# Shaping a helical minibinder against an SprT-like protein

The target is an SprT-like domain-containing protein from Bacteroidales, and the sequence used here may represent just one of its domains.

Target sequence: MEITTKILKERFIEYNKRYFDDKLPMVDFRRHRTGNPVARLNTPNNGNLSISFSTVYNWNDKLIRDTLIHEMIHLYLVVNKKEWIFDHGIPFHLCCLKFLLKYRIDALGWFTKYPRF

The binding site combines a largely hydrophobic helix face with a neighbouring loop bearing aromatic side chains. The binder has 74 residues and meets this site with two helices and the loop connecting them.

Starting binder: MSREERIAELRDEIARTDHQIAVVNEVLNYYAGKAANGEGIDDDEDNMSTEELLRLRRWARRRRAHYAALLAAV

Structure prediction before any mutation:
């Protein structure tokens, strides 16, 4: 399906409650028309955080969940000052393995391919 | 699929399993370092037992061996 900012916001609210104790700050949701990156957390100097998903992929519910949780883990680490903007250190790997083993959420994308339309 | 495409696919799967093993080893080494220094693990960091991590590593190693055997047979 085509990704929308409405879907992203609804899923963010759900997962924030379910997995992050409702403690993550609300962010802006955007889309981008390039295939790389698949998604990203934007942390501009003005502090206006946003999450963007690529429009070129044929998204499904599992793919949205796993990809959005990946970005929400970055957000969690950034707001708790446990990660600089570099993405994949020890704190990030700890969180991603927790999600995989506890919730069966593939936040590292180990078993994931991103089909284009 | 061409033989060359099959080889590239298998090499990609092996690289994925190598990354999985490396991430698990990184976390195991982090926990071992904490234990060696007499440090506890933060409550929000420790939802994974060493046993679970070792099972995940064994699973990834078995998958790697599977793809390596397929590659050798191409």
């Amino acid at each position: 399906m085509e990704i929308t900012t409405k879907i992203l916001k609804e899923r963010f609210i759900e997962y924030n409650k379910r997995y992050f104790d409702d403690k993550l700050p609300m962010v802006d949701f955007r889309r981008h028309r390039t295939g790389n990156p698949v998604a990203r957390l934007n942390t501009p100097n003005n502090g206006n955080l946003s999450i963007s998903f690529s429009t070129v992929y044929n998204w499904n519910d599992k793919l949205i969940r796993d990809t959005l949780i990946h970005e929400m883990i970055h957000l969690y680490l950034v707001v708790n000052k446990k990660e600089w903007i570099f993405d994949h250190g020890i704190p990030f790997h700890l969180c991603c393995l927790k999600f995989l083993l506890k919730y069966r959420i593939d936040a590292l994308g180990w078993f994931t391919k991103y089909p284009r339309f | 699929m061409s033989r060359e495409e099959r080889i590239a696919e298998l090499r990609d799967e092996i690289a994925r399993t190598d990354h999985q093993i490396a991430v698990v080893n990184e976390v195991l080494n982090y926990y071992a370092g904490k234990a060696a220094n007499g440090e506890g693990i933060d409550d929000d960091e420790d939802n994974m037992s060493t046993e679970e991590l070792l099972r995940l590593r064994r699973w990834a190693r078995r998958r790697r061996a599977h793809y390596a055997a397929l590659l050798a047979a191409v």

All structures and outcomes here are computed predictions rather than experimental measurements.

At the outset, the binder's first helix runs from the target's Ile90 and His93, past Leu94 and Leu97, to the loop containing Trp110 and Thr112. Each new design mutates the working design, meaning the best so far, and is compared with it.

## The first helix and the connecting loop

The first design combines E13I and H19N and ranks far worse than the start. In the binder's first helix, Glu13 only grazes the target's Lys113, and His19 its Trp110. The mutant cannot be placed reliably, and such faint contacts do not reveal which mutation is responsible.

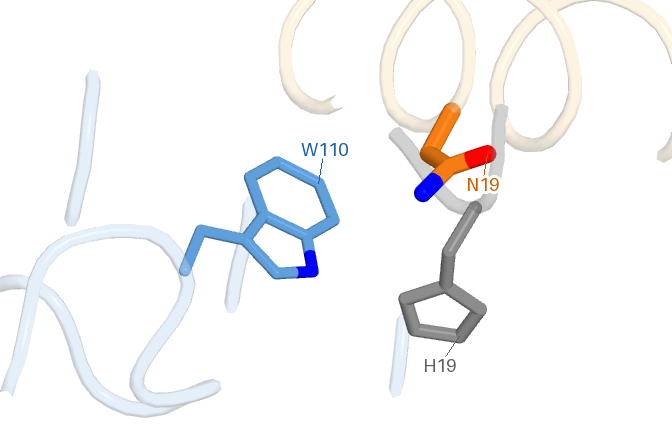
H19N near the target's Trp110, with the old side chain gray, the new one orange and target residues blue. In every panel, a dashed line is a polar contact in that particular model; some don't hold up in repeat predictions, and the text doesn't count them.

With M48I, in the binder's loop, predicted affinity increases greatly. Methionine lies against the target's Leu94, Leu97, Lys98 and Leu101, whereas isoleucine keeps only Leu97 and Leu101. Meanwhile, binder Arg16 gains contacts with the target's Gly109 and Lys113. The compact, β-branched side chain may seat the whole binder better. This becomes the working design.

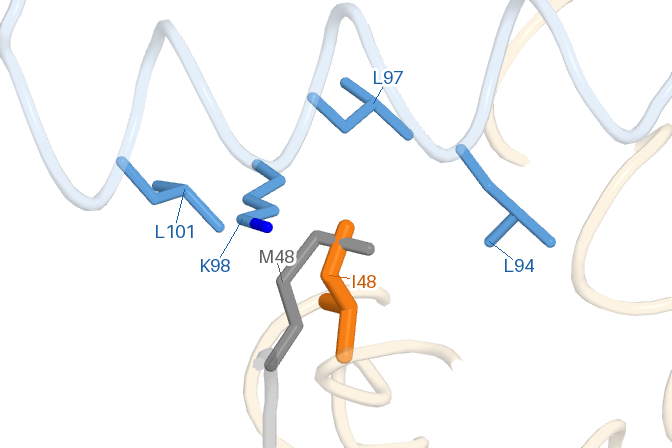
M48I beside the target's Leu94, Leu97, Lys98 and Leu101.

R16W is predicted to be strongly deleterious. Arginine, in the first helix, hydrogen bonds to the target backbone at Gly109, Trp110 and Thr112 and rests against Lys113. Tryptophan lacks its flexible reach and multiple donors, which may explain why no dependable complex emerges.

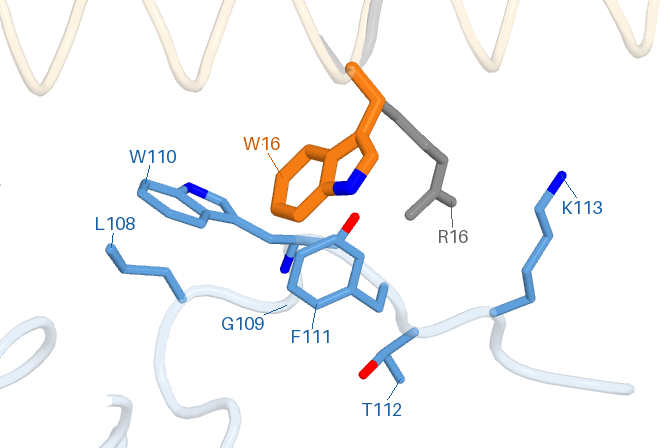
R16W, superimposed on the earlier pose, beside the target loop from Leu108 to Lys113.

D12E scores below the working design. Aspartate, in the same helix, just brushes the target's Lys113, and the longer glutamate finds no lasting partner. So small a contact change leaves the decline largely unexplained.

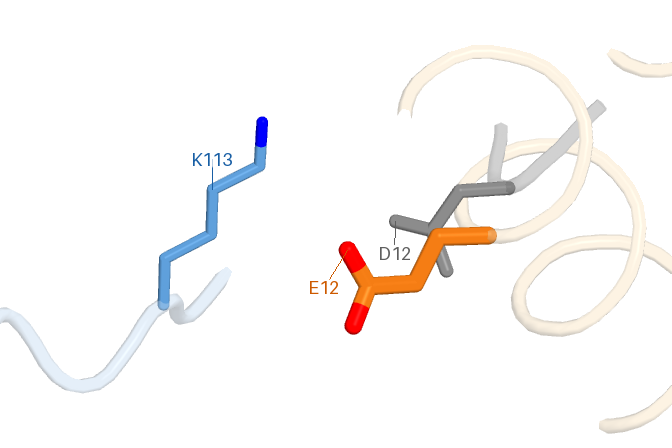
D12E near the target's Lys113.

Pairing R16Q with D46N sharply decreases predicted affinity. Of the arginine's backbone hydrogen bonds, glutamine retains only that to the target's Gly109. In the binder's loop, asparagine gives up the aspartate's salt bridges to the target's Lys98 and Lys102. Either lost charge could matter.

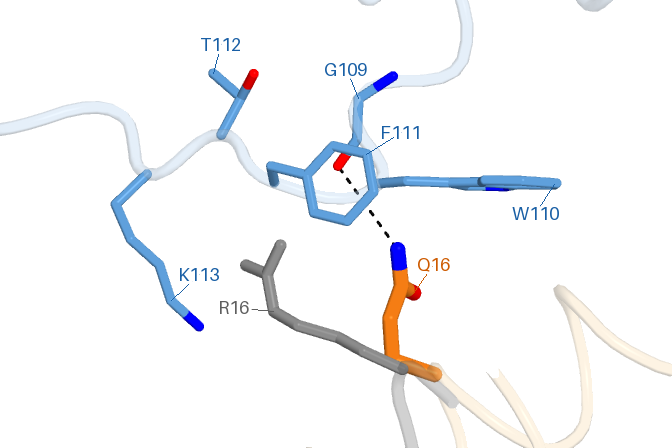
R16Q beside the target loop from Gly109 to Lys113.

A design carrying Y31G and E45T ranks much worse. Glycine removes the tyrosine's packing against the target's Leu94 and may also destabilize the first helix. In the loop, threonine only skims Leu94, where glutamate had no persistent contact. Their separate effects are unknown.

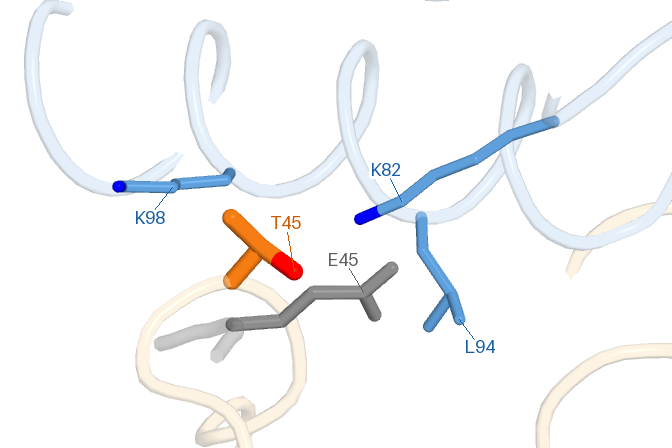
E45T near the target's Lys82, Leu94 and Lys98.

T17I together with I48M scores far below the working design. Neither residue at position 17 engages the target consistently. Methionine recovers its broader contacts along the target helix, but binder Arg16 loses its bond to the target's Gly109. Since this undoes the earlier substitution, methionine is the likelier cause.

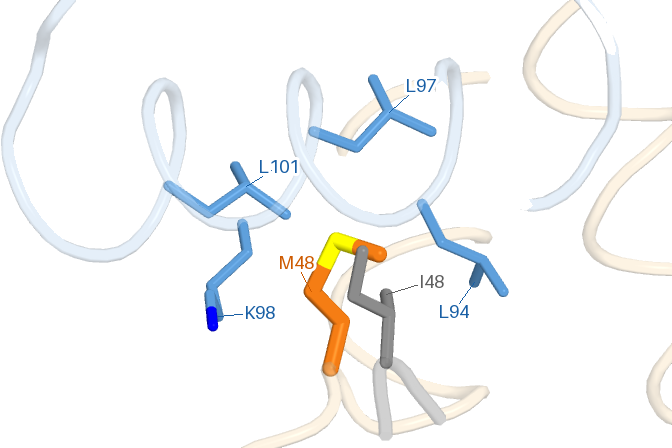
I48M beside the target's Leu94, Leu97, Lys98 and Leu101.

## The second helix

For R63M, predicted affinity decreases. The binder's Arg63 lies against the target's Phe111, and methionine fails to maintain that contact. Arginine can pair its positive charge with an aromatic ring, an interaction that may be useful here.

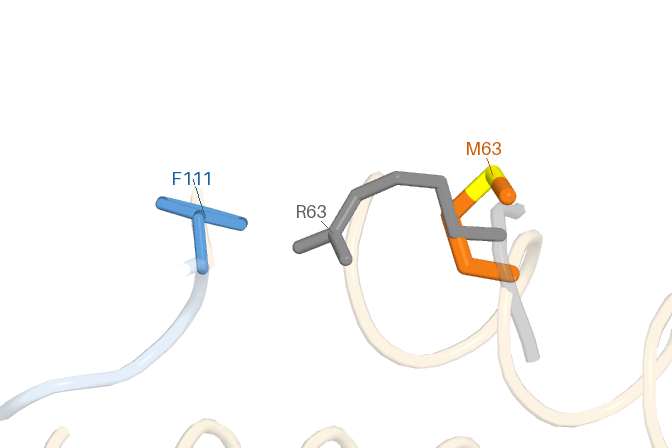
R63M near the target's Phe111.

The combination of L53M and R63W is predicted to be highly deleterious. Methionine packs against the target's Leu97, which leucine hardly reaches, but tryptophan loses the arginine's contact with Phe111. The added packing does not rescue the design, although the penalty cannot be divided between the mutations.

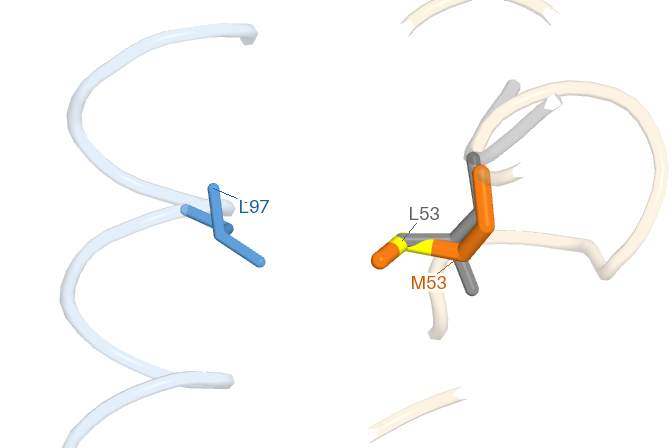
L53M beside the target's Leu97.

R63A also ranks worse, with alanine out of reach of the target's Phe111. Small, flexible and aromatic replacements all lose this contact, suggesting that arginine offers something beyond bulk. The working design still carries only M48I.

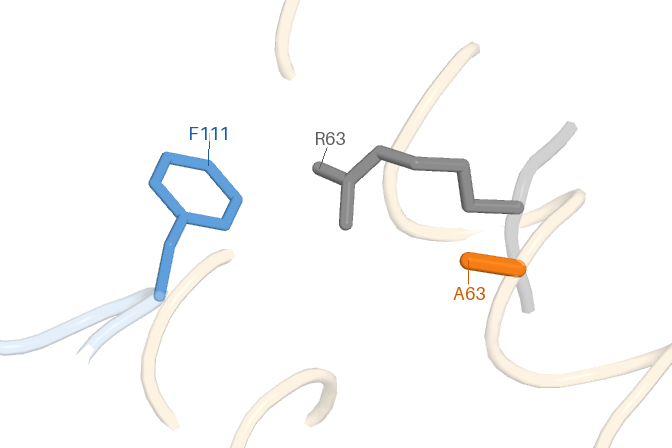
R63A near the target's Phe111.

## Contacts with the target's helix and loop

With E9T and E26Y, both in the first helix, the design scores above the working design and replaces it. Position 9 stays clear of the target. Glu26 packs against the target's Ile90 and hydrogen bonds to His93, while tyrosine trades that bond for packing across Gly89, Ile90 and His93. The ring's broad surface plausibly explains the gain, but neither mutation is tested alone.

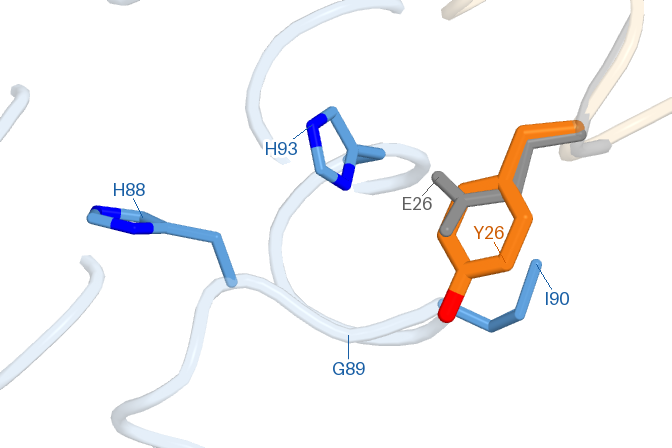
E26Y beside the target's His88, Gly89, Ile90 and His93.

Predicted affinity decreases steeply when I48M accompanies R55E. Methionine adds the target's Leu94 to isoleucine's present partners, Leu97, Lys98 and Leu101. In the second helix, glutamate meets the target's Leu101, where arginine had no stable contact. The binder shifts, and its Arg16 leaves the target's Thr112 and Lys113 for Asp106. Either mutation may contribute.

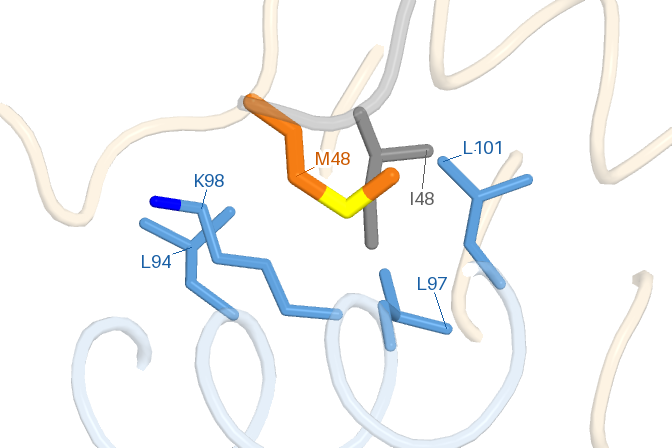
I48M against the target's Leu94, Leu97, Lys98 and Leu101.

I48F ranks far worse. Isoleucine's fit against the target's Leu97, Lys98 and Leu101 gives way to an uncertain binding arrangement. A rigid ring is probably too large here, so hydrophobicity alone seems insufficient.

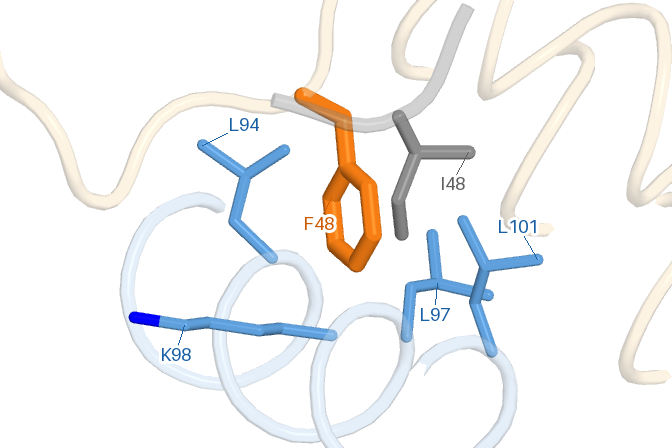
I48F near the target's Leu94, Leu97, Lys98 and Leu101.

On its own, R16Q scores far below the working design. Arginine here bonds to the target's Thr112 backbone and leans on Lys113, whereas the shorter, neutral glutamine engages Trp110. Binder Leu56 and Arg63 also lose their packing on the target. As with tryptophan, the result suggests that arginine's reach and charge matter.

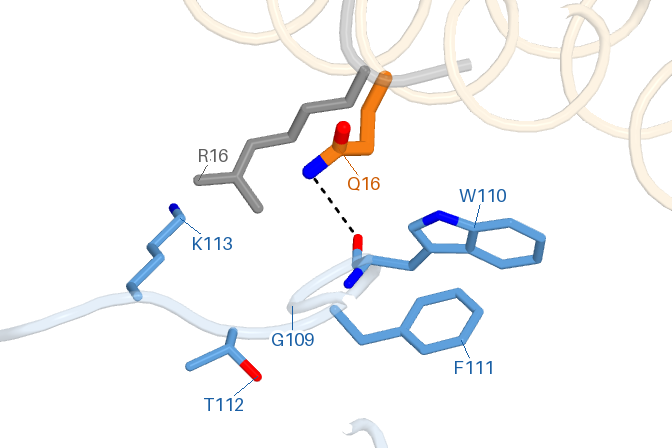
R16Q beside the target's Gly109, Trp110, Phe111, Thr112 and Lys113.

V24F with I48L is predicted to be severely deleterious. Val24, in the first helix, scarcely meets the target's Trp110, while Ile48 sits against the target helix. With no trustworthy model of the mutant complex, crowding by phenylalanine cannot be distinguished from a poor fit of leucine's different branching.

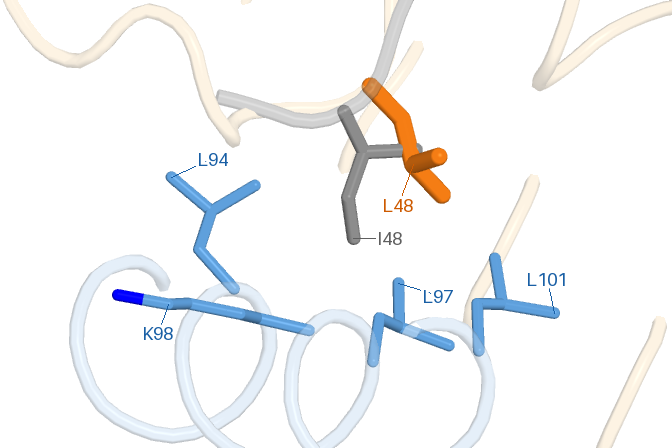
I48L near the target's Leu94, Leu97, Lys98 and Leu101.

## The middle of the first helix

V23A is predicted to be beneficial and is carried forward. Valine packs against the target's His93 and Trp110, but alanine meets Leu108 as the binder moves. Binder Asp12 and Ala15 now touch the target's Lys113 and Phe111, respectively. Binder Arg16 gives up its bond to the target's Thr112 and approaches the like-charged Lys62. The smaller side chain apparently permits a better overall fit despite these costs.

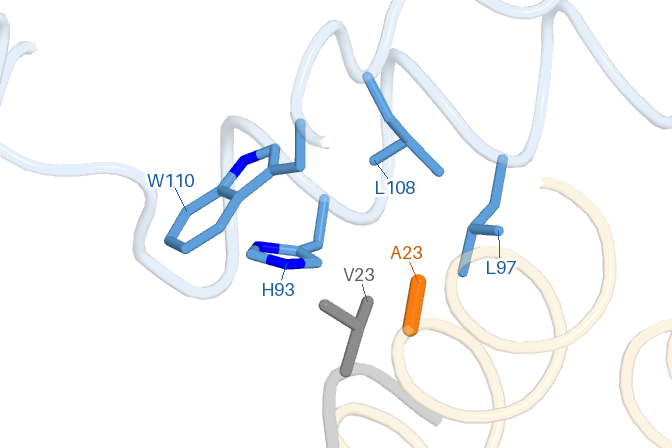
V23A among the target's His93, Leu97, Leu108 and Trp110.

Y26F combined with V27K greatly decreases predicted affinity, and the binder's placement becomes uncertain. Phenylalanine removes the hydroxyl from the ring lying over the target's Gly89, Ile90 and His93. Lysine puts a charge where valine meets the target's Leu94 and Leu97. That charge seems the likelier problem, though it is not isolated.

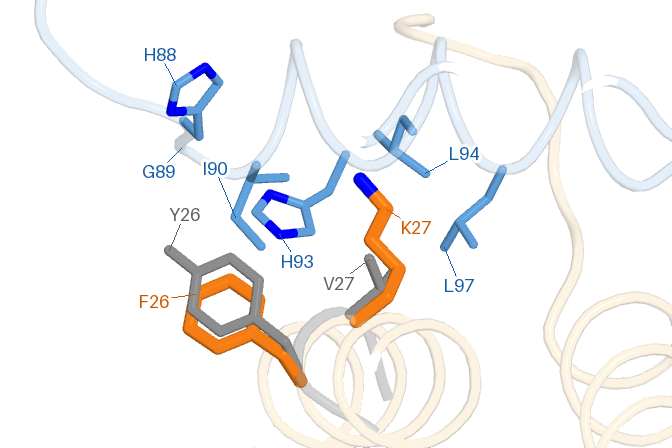
Y26F and V27K, superimposed on the earlier pose, near the target's Ile90, His93, Leu94 and Leu97.

H19Y is predicted to be roughly neutral and is not retained. Histidine now packs against the target's Leu108, Trp110 and Phe111, and tyrosine keeps the aromatic partners but loses Leu108. Either ring appears to be accommodated.

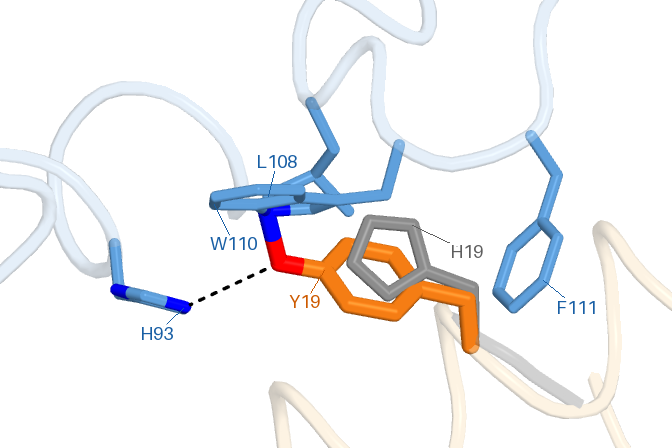
H19Y beside the target's His93, Leu108, Trp110 and Phe111.

## The complete interface

The best design carries E9T, V23A, E26Y and M48I. It ranks far better than the start, and its interface is predicted with confidence.

Final binder: MSREERIATLRDEIARTDHQIAAVNYVLNYYAGKAANGEGIDDDEDNISTEELLRLRRWARRRRAHYAALLAAV

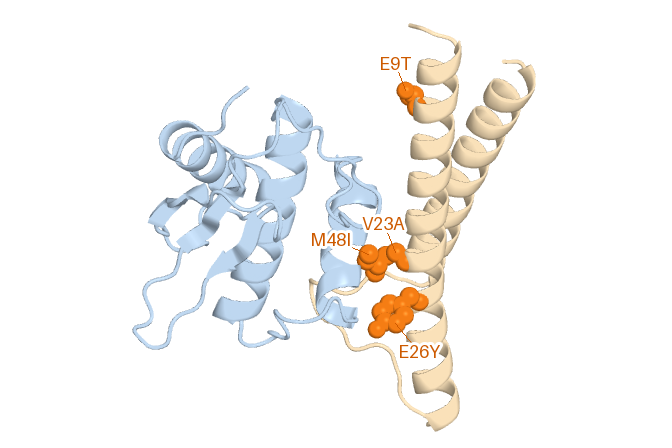
The final complex, with the target pale blue, the binder pale orange and side chains that differ from the start as orange spheres.

Along the target helix, the predictions favor nonpolar side chains of suitable shape. Binder position 48 prefers isoleucine, which finally rests against the target's Leu94, Leu97 and Lys98, over methionine or phenylalanine. Binder Val24, Val27, Leu56 and Trp59 extend this packing across the target's Leu94, Leu97, Leu100 and Leu101. Tyrosine at position 26 appears to suit the target's Ile90 and His93, though that evidence comes from paired mutations.

Facing the target loop, the predictions favor a small residue at position 23 and accept histidine or tyrosine at 19. Arginine is preferred at 16, where it ends up in a salt bridge with the target's Asp106, and at 63, although both preferences are tested only before the final shift. At the edges, binder Asp12 pairs with the target's Lys113, and binder Asp44 and Asp46 with its Lys82.

The predictions argue against replacing those arginines, enlarging position 48 and, less certainly, placing a charge at 27. Extra contacts at a single position matter less than how the whole binder settles onto the target.